Researcher: The target is a PTS EIIA type-2 domain-containing protein from Lactobacillaceae.
Target sequence: MVKDNLVNLNIHAKTENDVFDYVGNQLISKGYANAGYIEAVKNRENEFPTGLAAPKITLAVPHVDPEFVKSPFIFIGRTENPVKIKQMAINTEIETSNFCFLGIKEGSGQAGLLKNIIYALRNDDFINKLETSRSETELVELYRTYLDKEN
The binder is an antibody Fv, numbered straight along each chain as written.
Starting heavy and light chains: VH: QVQLVQSGAEVKKPGASVKVSCKASGYSFTKSAYNWVRQATGQGLEWMGGMLPFNGYTGYAQKFQGRVTMTTNTAISTAYMELSSLRSEDTAVYYCVRHKNIRKDGGTYLVSYPWGQGTLVTVSS VL: QSVLTQPPSASGTPGQRVTISCSGSSSNIGSGDVSWYQQLPGTAPKLLIYSNNNRPSGVPDRFSGSKSGTSASLAIGGLQSEDEADYYCAAADSSRSASWVFGGGTRLTVL

Predicted structure:
């Protein structure tokens, strides 16, 4: 699911909706998501914010219902400047440059993948590499190591 | 009417665990987040953590990391908070609270309503 | 120790206006929404104000909230004996260890 063409570390965005527009258009044009994806991810984020906070970094994990996913994906995004998002469950406003978009065709698979992301955010190796890496290849491999397990 | 009803008062010894239940009615359980707040006698309010039933996400206050577990049973619209290794300082009333985003006048707003009636947990030897 | 600072007590006579302050920081009140809760003796807290200045259905319009910089204020006009309660402010904290933070509470006495 983590692929070399599903990454951008220099997203130019002022708001979270700008990020959703950019990534959504990439996913639709590459055949991973259907035409309703962009509106769906914005609506889902408003209803169920996905921000996660760790000691050194923050991460948003936008996702949608399976009906908007054509093929499974993980899109790794980083914005040039932090944007405002809301934290999962408690809805506090936080800032992040890091985005991990999830697309799963099986609804139960999203909970497992989210659990793996939460566990990765407790791992110092993941946090330090996510914070310091400036290479798309390194970040694709980092996320693949922690999240994209075929076993 | 929207409502949260909590389990009854508990008396525990130091070192034990307690599990408080919080049953929702009058709305869709999975469309909201659930937070737990406690209040020692004569003291203020202290946030313990939050839970999102939809995906099982939990976020705990650092003070309670390692001692608290928040779970749900969506089939019966019930949230749970379990606190282990109890000490006398854990004597308090424990509240569950619904957090929900609402839309009003083109904006989105967080509402912390309703609160459960509270569950007194007394820890004494 | 509370993250948000409230005066421990306030008082007024029936018909008067009372304000209760809540002081925080740039990581909470300065960047997030403030809510206020009324707690009558022996009862659960009740939402009084959400998102700085909004009243839920059923809360009288003599209750109002405001926010400026890193401070918030609850105003109670036309004070009534049933307003005697504890009042708490709360805010989201947007720091990297983000949480839901409360003031220490203000006990309002109606003389």

Modeller: Structures and binding effects alike are computed here; each effect comes from scoring a modelled interface, and nothing has been measured.

Researcher: Round one pairs two light-chain substitutions in CDR-L3, A92→L + A98→P. The starting pose is too uncertain to say what either alanine touches. Does the pair affect how the antibody binds?

Modeller: It seems to: binding is predicted to improve, so both carry forward. Light-chain L92 now rests against target N91 and T92, and light-chain P98 against Q87 and T92. Larger nonpolar side chains probably give this loop more surface to bury than alanine does, though the two aren't separated.

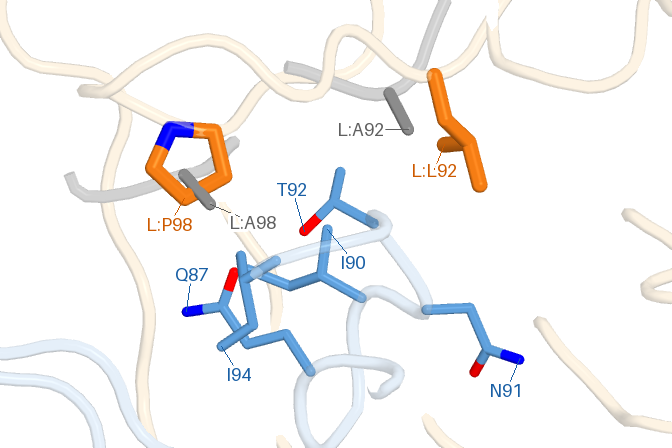
Light-chain A92→L + A98→P beside target Q87, N91 and T92, with old side chains gray, new ones orange and target residues blue. In every panel, a dashed line is a polar contact in that particular model; some don't hold up in repeat predictions, and the text doesn't count them.

Researcher: Next, the heavy chain: A33→M in CDR-H1 + L52→A in CDR-H2. A33 touches target A89, while L52 lies against M88 and A89. Does that leave the antibody better or worse than the parent sequence?

Modeller: Better, by prediction, and the pair joins the parent sequence. Heavy-chain M33 and A52 both contact A89, and the M88 contact from position 52 is gone. Perhaps a long side chain at 33 and a short one at 52 share the space better, but only the pair was tested.

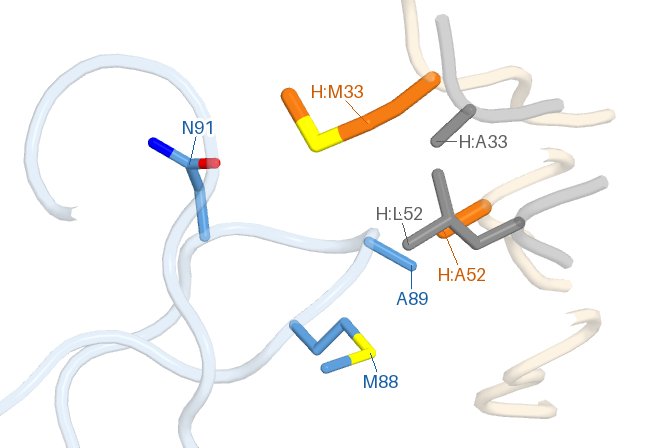
Heavy-chain A33→M + L52→A beside target M88 and A89.

Researcher: How is binding affected by heavy-chain M33→V + F54→Y? M33 sits on target A89, and F54, in CDR-H2, reaches A111 and L114.

Modeller: It isn't, really; the prediction is about level, and the parent sequence stays. V33 still meets A89, and Y54 keeps L114 but not A111. Heavy-chain W47 also lets go of I90, and Y57 of I118. Both substitutions swap one largely nonpolar side chain for another, which may be why so little changes overall.

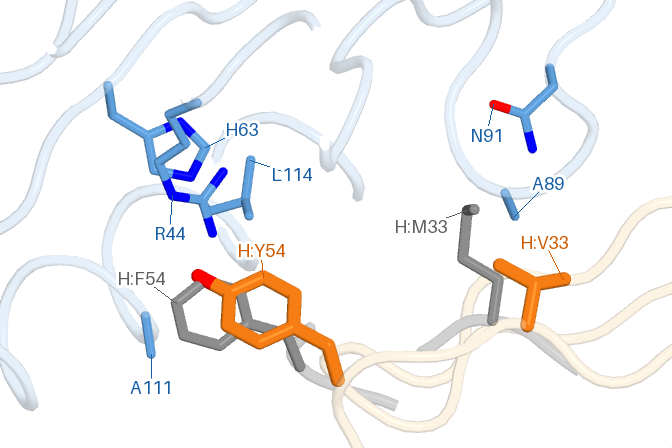
Heavy-chain M33→V + F54→Y beside target A89, A111 and L114.

Researcher: Now heavy-chain N55→F in CDR-H2 + H99→W in CDR-H3. N55 touches target M88 and I118; H99 has no lasting contact. Does this round change binding?

Modeller: It seems to: a large improvement is predicted, and both substitutions are kept. F55 spreads over target F48, M88, L114 and I118, while W99 meets I90 and N91. Heavy-chain N35 also gains a hydrogen bond to the backbone of A89, and Y57 one to the backbone of A53. Some contacts go, including a salt bridge from heavy-chain K100 to E47. Two aromatic rings facing a mostly nonpolar surface likely help, but this round can't divide the credit.

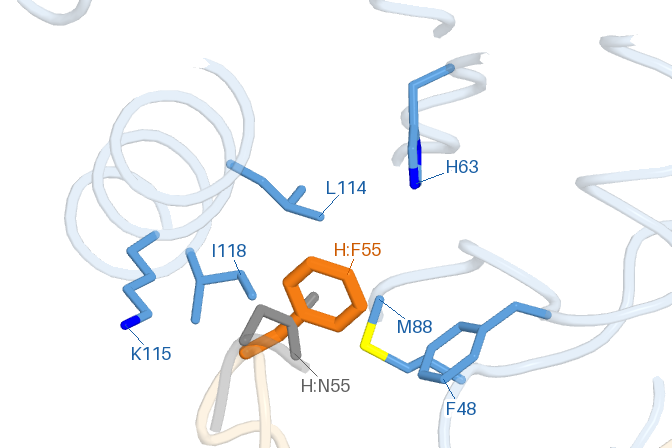
Heavy-chain N55→F beside target F48, M88, L114 and I118.

Researcher: If an aromatic ring sits there, try a bigger one: heavy-chain F55→W. F55 covers target F48, M88, L114 and I118. Better or worse than the parent sequence?

Modeller: Worse, the model predicts, so F55 stays. W55 holds M88 and L114 and adds V61 and H63, but loses F48 and I118. Heavy-chain F54 also leaves A111, and Y57 leaves Q87. The larger ring may simply fit this site less well.

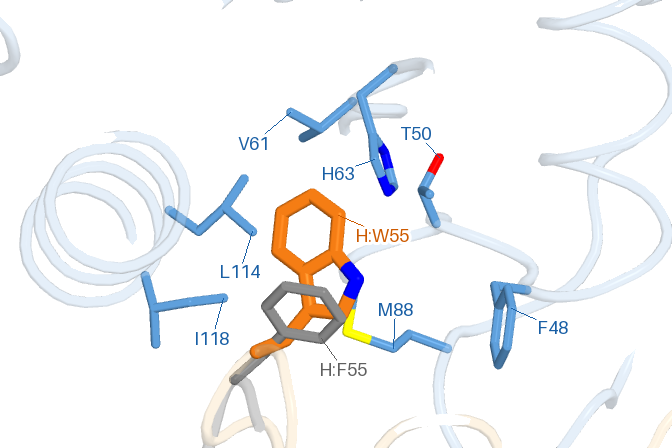
Heavy-chain F55→W beside target F48, H63, M88, L114 and I118.

Researcher: How is binding affected by heavy-chain T30→I in CDR-H1 + light-chain P98→V? T30 only grazes target F48, and P98 rests on T92.

Modeller: Negatively, and by a wide predicted margin; the parent sequence stands. The model can't place the variant reliably, so there are no new contacts to read and the cause is unclear. Nor can the loss be assigned to either substitution.

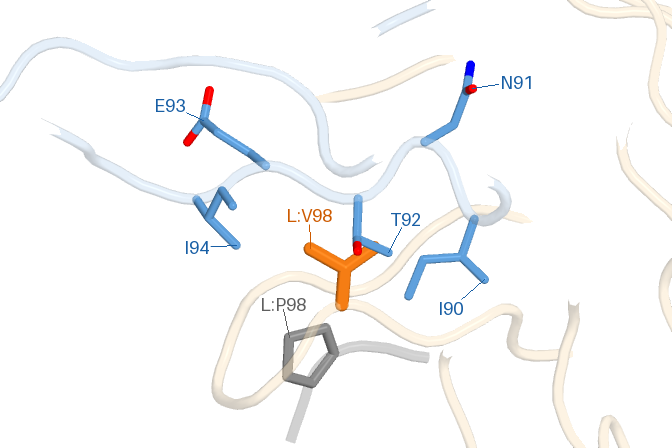
Light-chain P98→V, laid onto the earlier design's pose, beside target N91, T92 and E93.

Researcher: Then heavy-chain L110→P, late in CDR-H3, where L110 lies against target N91. Does it affect binding?

Modeller: It seems to: binding is predicted to weaken greatly, and L110 is retained. P110 has only a trace of contact with N91. The hydrogen bond from heavy-chain N35 to the A89 backbone disappears too, despite new contacts elsewhere in CDR-H1 and CDR-H2. Proline is smaller and more rigid than leucine, which may upset the loop as well as the contact.

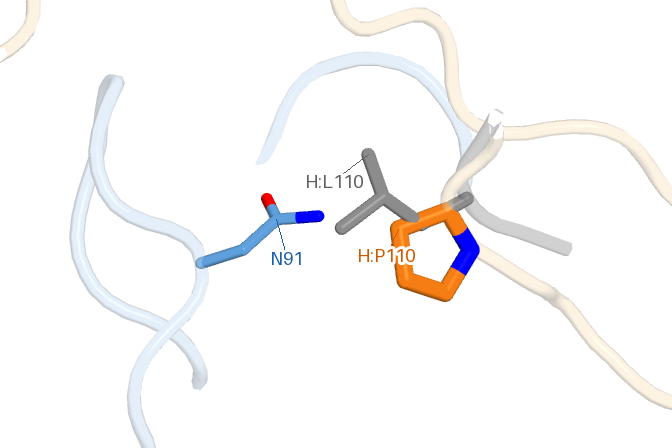
Heavy-chain L110→P beside target N91.

Researcher: Light-chain P98 again, now P98→I, together with heavy-chain G59→K in CDR-H2. P98 touches target T92, and G59 just brushes I90. Better or worse?

Modeller: Much worse, by prediction; neither is adopted. K59 does gain contact with I90, but light-chain I98 holds nothing steadily. The K100 salt bridge to E47 returns, while N35 loses its hydrogen bond to A89 and Y57 its contact with Q87. Losing proline's rigidity at 98 may matter, though the pairing leaves that open.

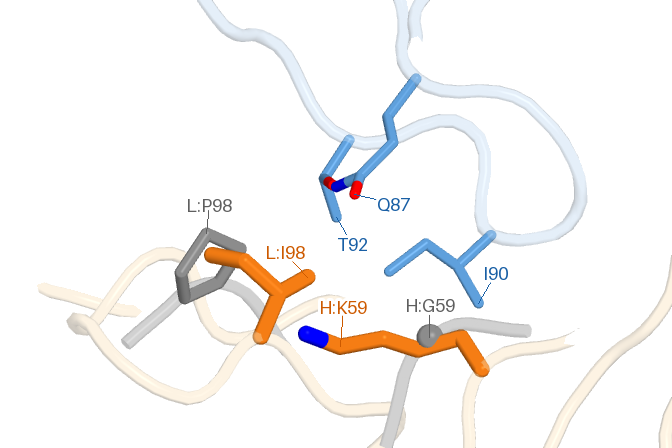
Light-chain P98→I + heavy-chain G59→K beside target Q87, I90 and T92.

Researcher: How is binding affected by heavy-chain Y57→M in CDR-H2? Y57 lies against target L52, Q87, M88 and I118, and hydrogen-bonds to Q87 and to the backbone of A53.

Modeller: Negatively, with a large predicted loss, so Y57 remains. No dependable pose comes back for M57. Methionine could still fill nonpolar space, but it lacks tyrosine's hydroxyl and ring, so it probably can't replace that mix of contacts.

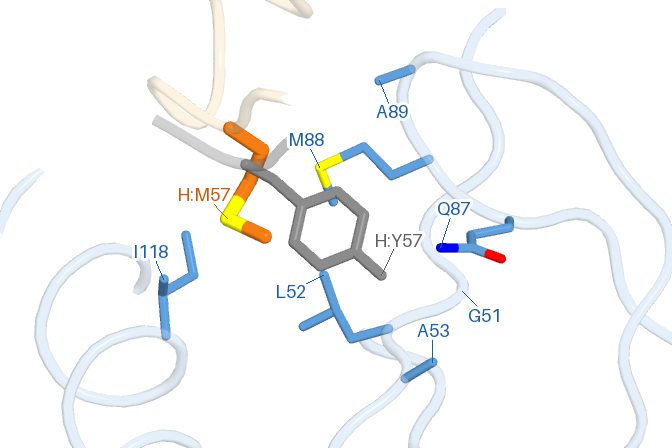
Heavy-chain Y57→M beside target L52, A53, Q87, M88 and I118.

Researcher: Two CDR-H3 substitutions next, heavy-chain N101→K + L110→I. N101 touches target E47, hydrogen-bonds to its backbone and also hydrogen-bonds to N91; L110 rests on N91. Does this alter binding?

Modeller: It seems to: binding is predicted to weaken greatly, and the parent sequence is unchanged. The pose is again unreliable, so no new contacts can be named. Lysine lacks asparagine's amide, which may cost those hydrogen bonds, but the share owed to I110 is unknown.

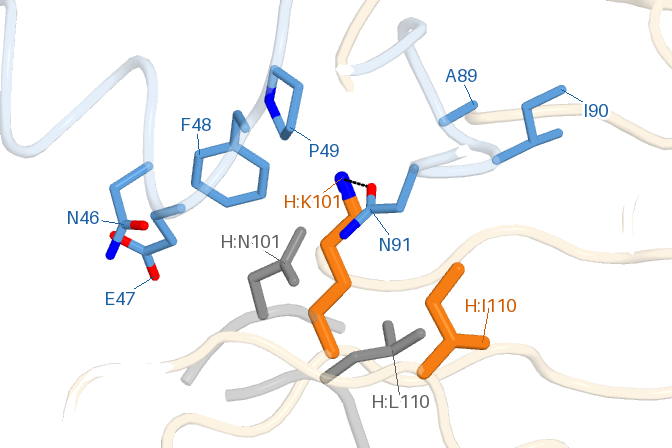
Heavy-chain N101→K + L110→I beside target E47 and N91.

Researcher: A small one: heavy-chain G50→S in CDR-H2, where G50 skims target A89 and I90. Better or worse than the parent sequence?

Modeller: Neither; predicted binding looks about equal, and G50 stays. S50 settles against A89. Heavy-chain K31, F54 and F55 pick up contacts, while N35 and Y57 lose their backbone hydrogen bonds. Serine is a small addition, and the gains and losses may roughly cancel.

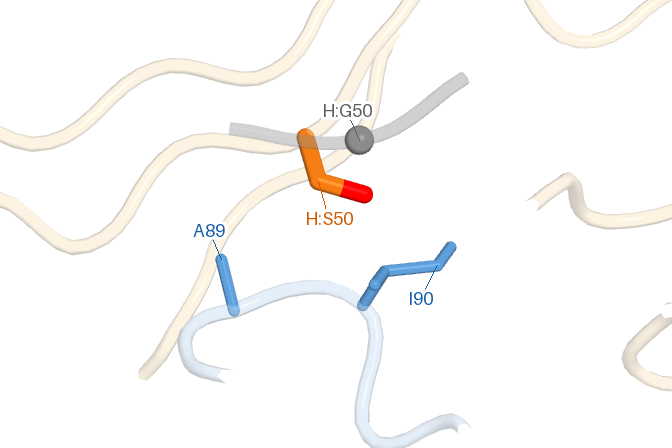
Heavy-chain G50→S beside target A89 and I90.

Researcher: How is binding affected by returning heavy-chain F55→N, with W99 left in place? F55 covers target F48, M88, L114 and I118.

Modeller: Negatively, according to the prediction, so F55 is kept. N55 still reaches M88, L114 and I118 but gives up F48. Even the K100 salt bridge to E47, which reappears, doesn't make up the difference. A polar amide likely suits this nonpolar patch less than a ring.

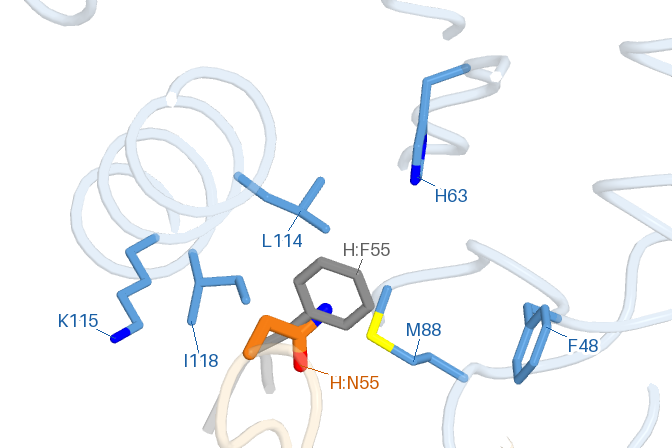
Heavy-chain F55→N beside target F48, M88, L114 and I118.

Researcher: The same heavy-chain F55→N, now + light-chain P98→L. F55 has the contacts just described, and P98 touches target T92. Does the pair affect binding?

Modeller: It seems to: binding is predicted to weaken greatly, and the parent sequence holds. The pose is no longer dependable. Since F55→N alone costs less, P98→L appears to add harm, at least in that setting; the contacts can't show how.

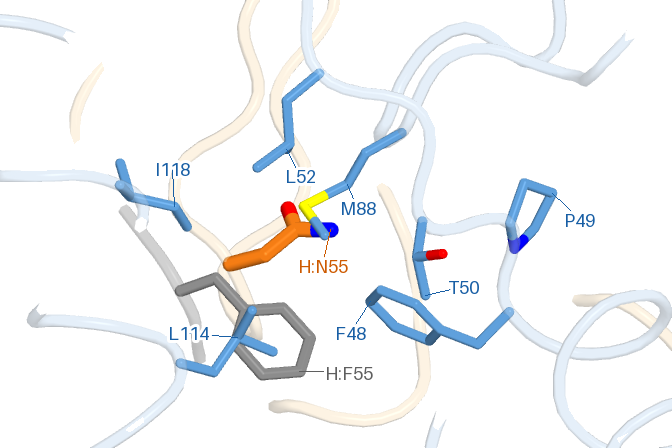
Heavy-chain F55→N, laid onto the earlier design's pose, beside target F48, M88, L114 and I118.

Researcher: Heavy-chain F54→K, then. F54 sits against target A111 in CDR-H2. Better or worse?

Modeller: Better, by prediction, and K54 enters the parent sequence. The contacts don't explain it: K54 lies near target R44, which has the same charge, and heavy-chain R103 loses a hydrogen bond to N43.

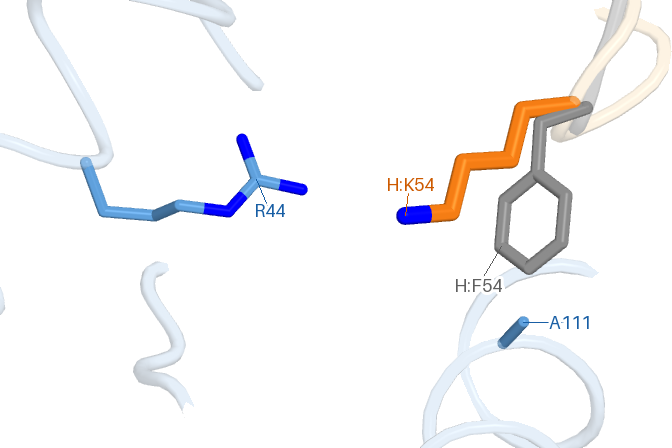
Heavy-chain F54→K beside target R44 and A111.

Researcher: Which design finishes best?

Modeller: This last one, predicted to be far better than the start and with a confident modelled interface.
Final heavy and light chains: VH: QVQLVQSGAEVKKPGASVKVSCKASGYSFTKSMYNWVRQATGQGLEWMGGMAPKFGYTGYAQKFQGRVTMTTNTAISTAYMELSSLRSEDTAVYYCVRWKNIRKDGGTYLVSYPWGQGTLVTVSS VL: QSVLTQPPSASGTPGQRVTISCSGSSSNIGSGDVSWYQQLPGTAPKLLIYSNNNRPSGVPDRFSGSKSGTSASLAIGGLQSEDEADYYCAALDSSRSPSWVFGGGTRLTVL

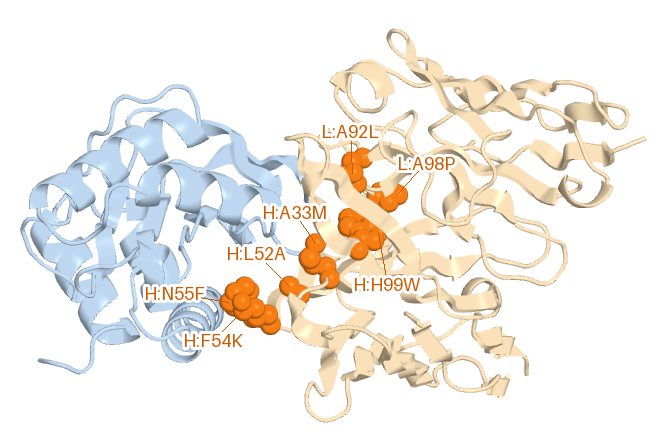
The whole final complex, with the target pale blue, the antibody pale orange and the side chains changed from the start shown as orange spheres.

Researcher: So what does this target want from a binder?

Modeller: The predictions favor a nonpolar core with well-placed polar groups around it. Heavy-chain position 55 wants phenylalanine against target F48, M88, A111 and L114; both tryptophan and asparagine do worse. Heavy-chain Y57 should stay, for its ring and its hydrogen bonds, and methionine is a poor stand-in. W99 contacts I90 and arrived in a strong round, but was never tested alone.

For polar contacts, keep heavy-chain N35, which bonds to the A89 backbone, and N101, which bonds to N91 and the E47 backbone. Lysine at 101 was tried only alongside L110→I, so its own cost is uncertain. Keep L110 as well: proline there is predicted to be very harmful.

In the light chain, L92 rests on N91, and proline is the safest choice at 98. Valine, isoleucine and leucine all appeared in much weaker variants, though always with a partner substitution. Heavy-chain 50 tolerates glycine or serine, and 54 favors lysine over phenylalanine for reasons the contacts leave open.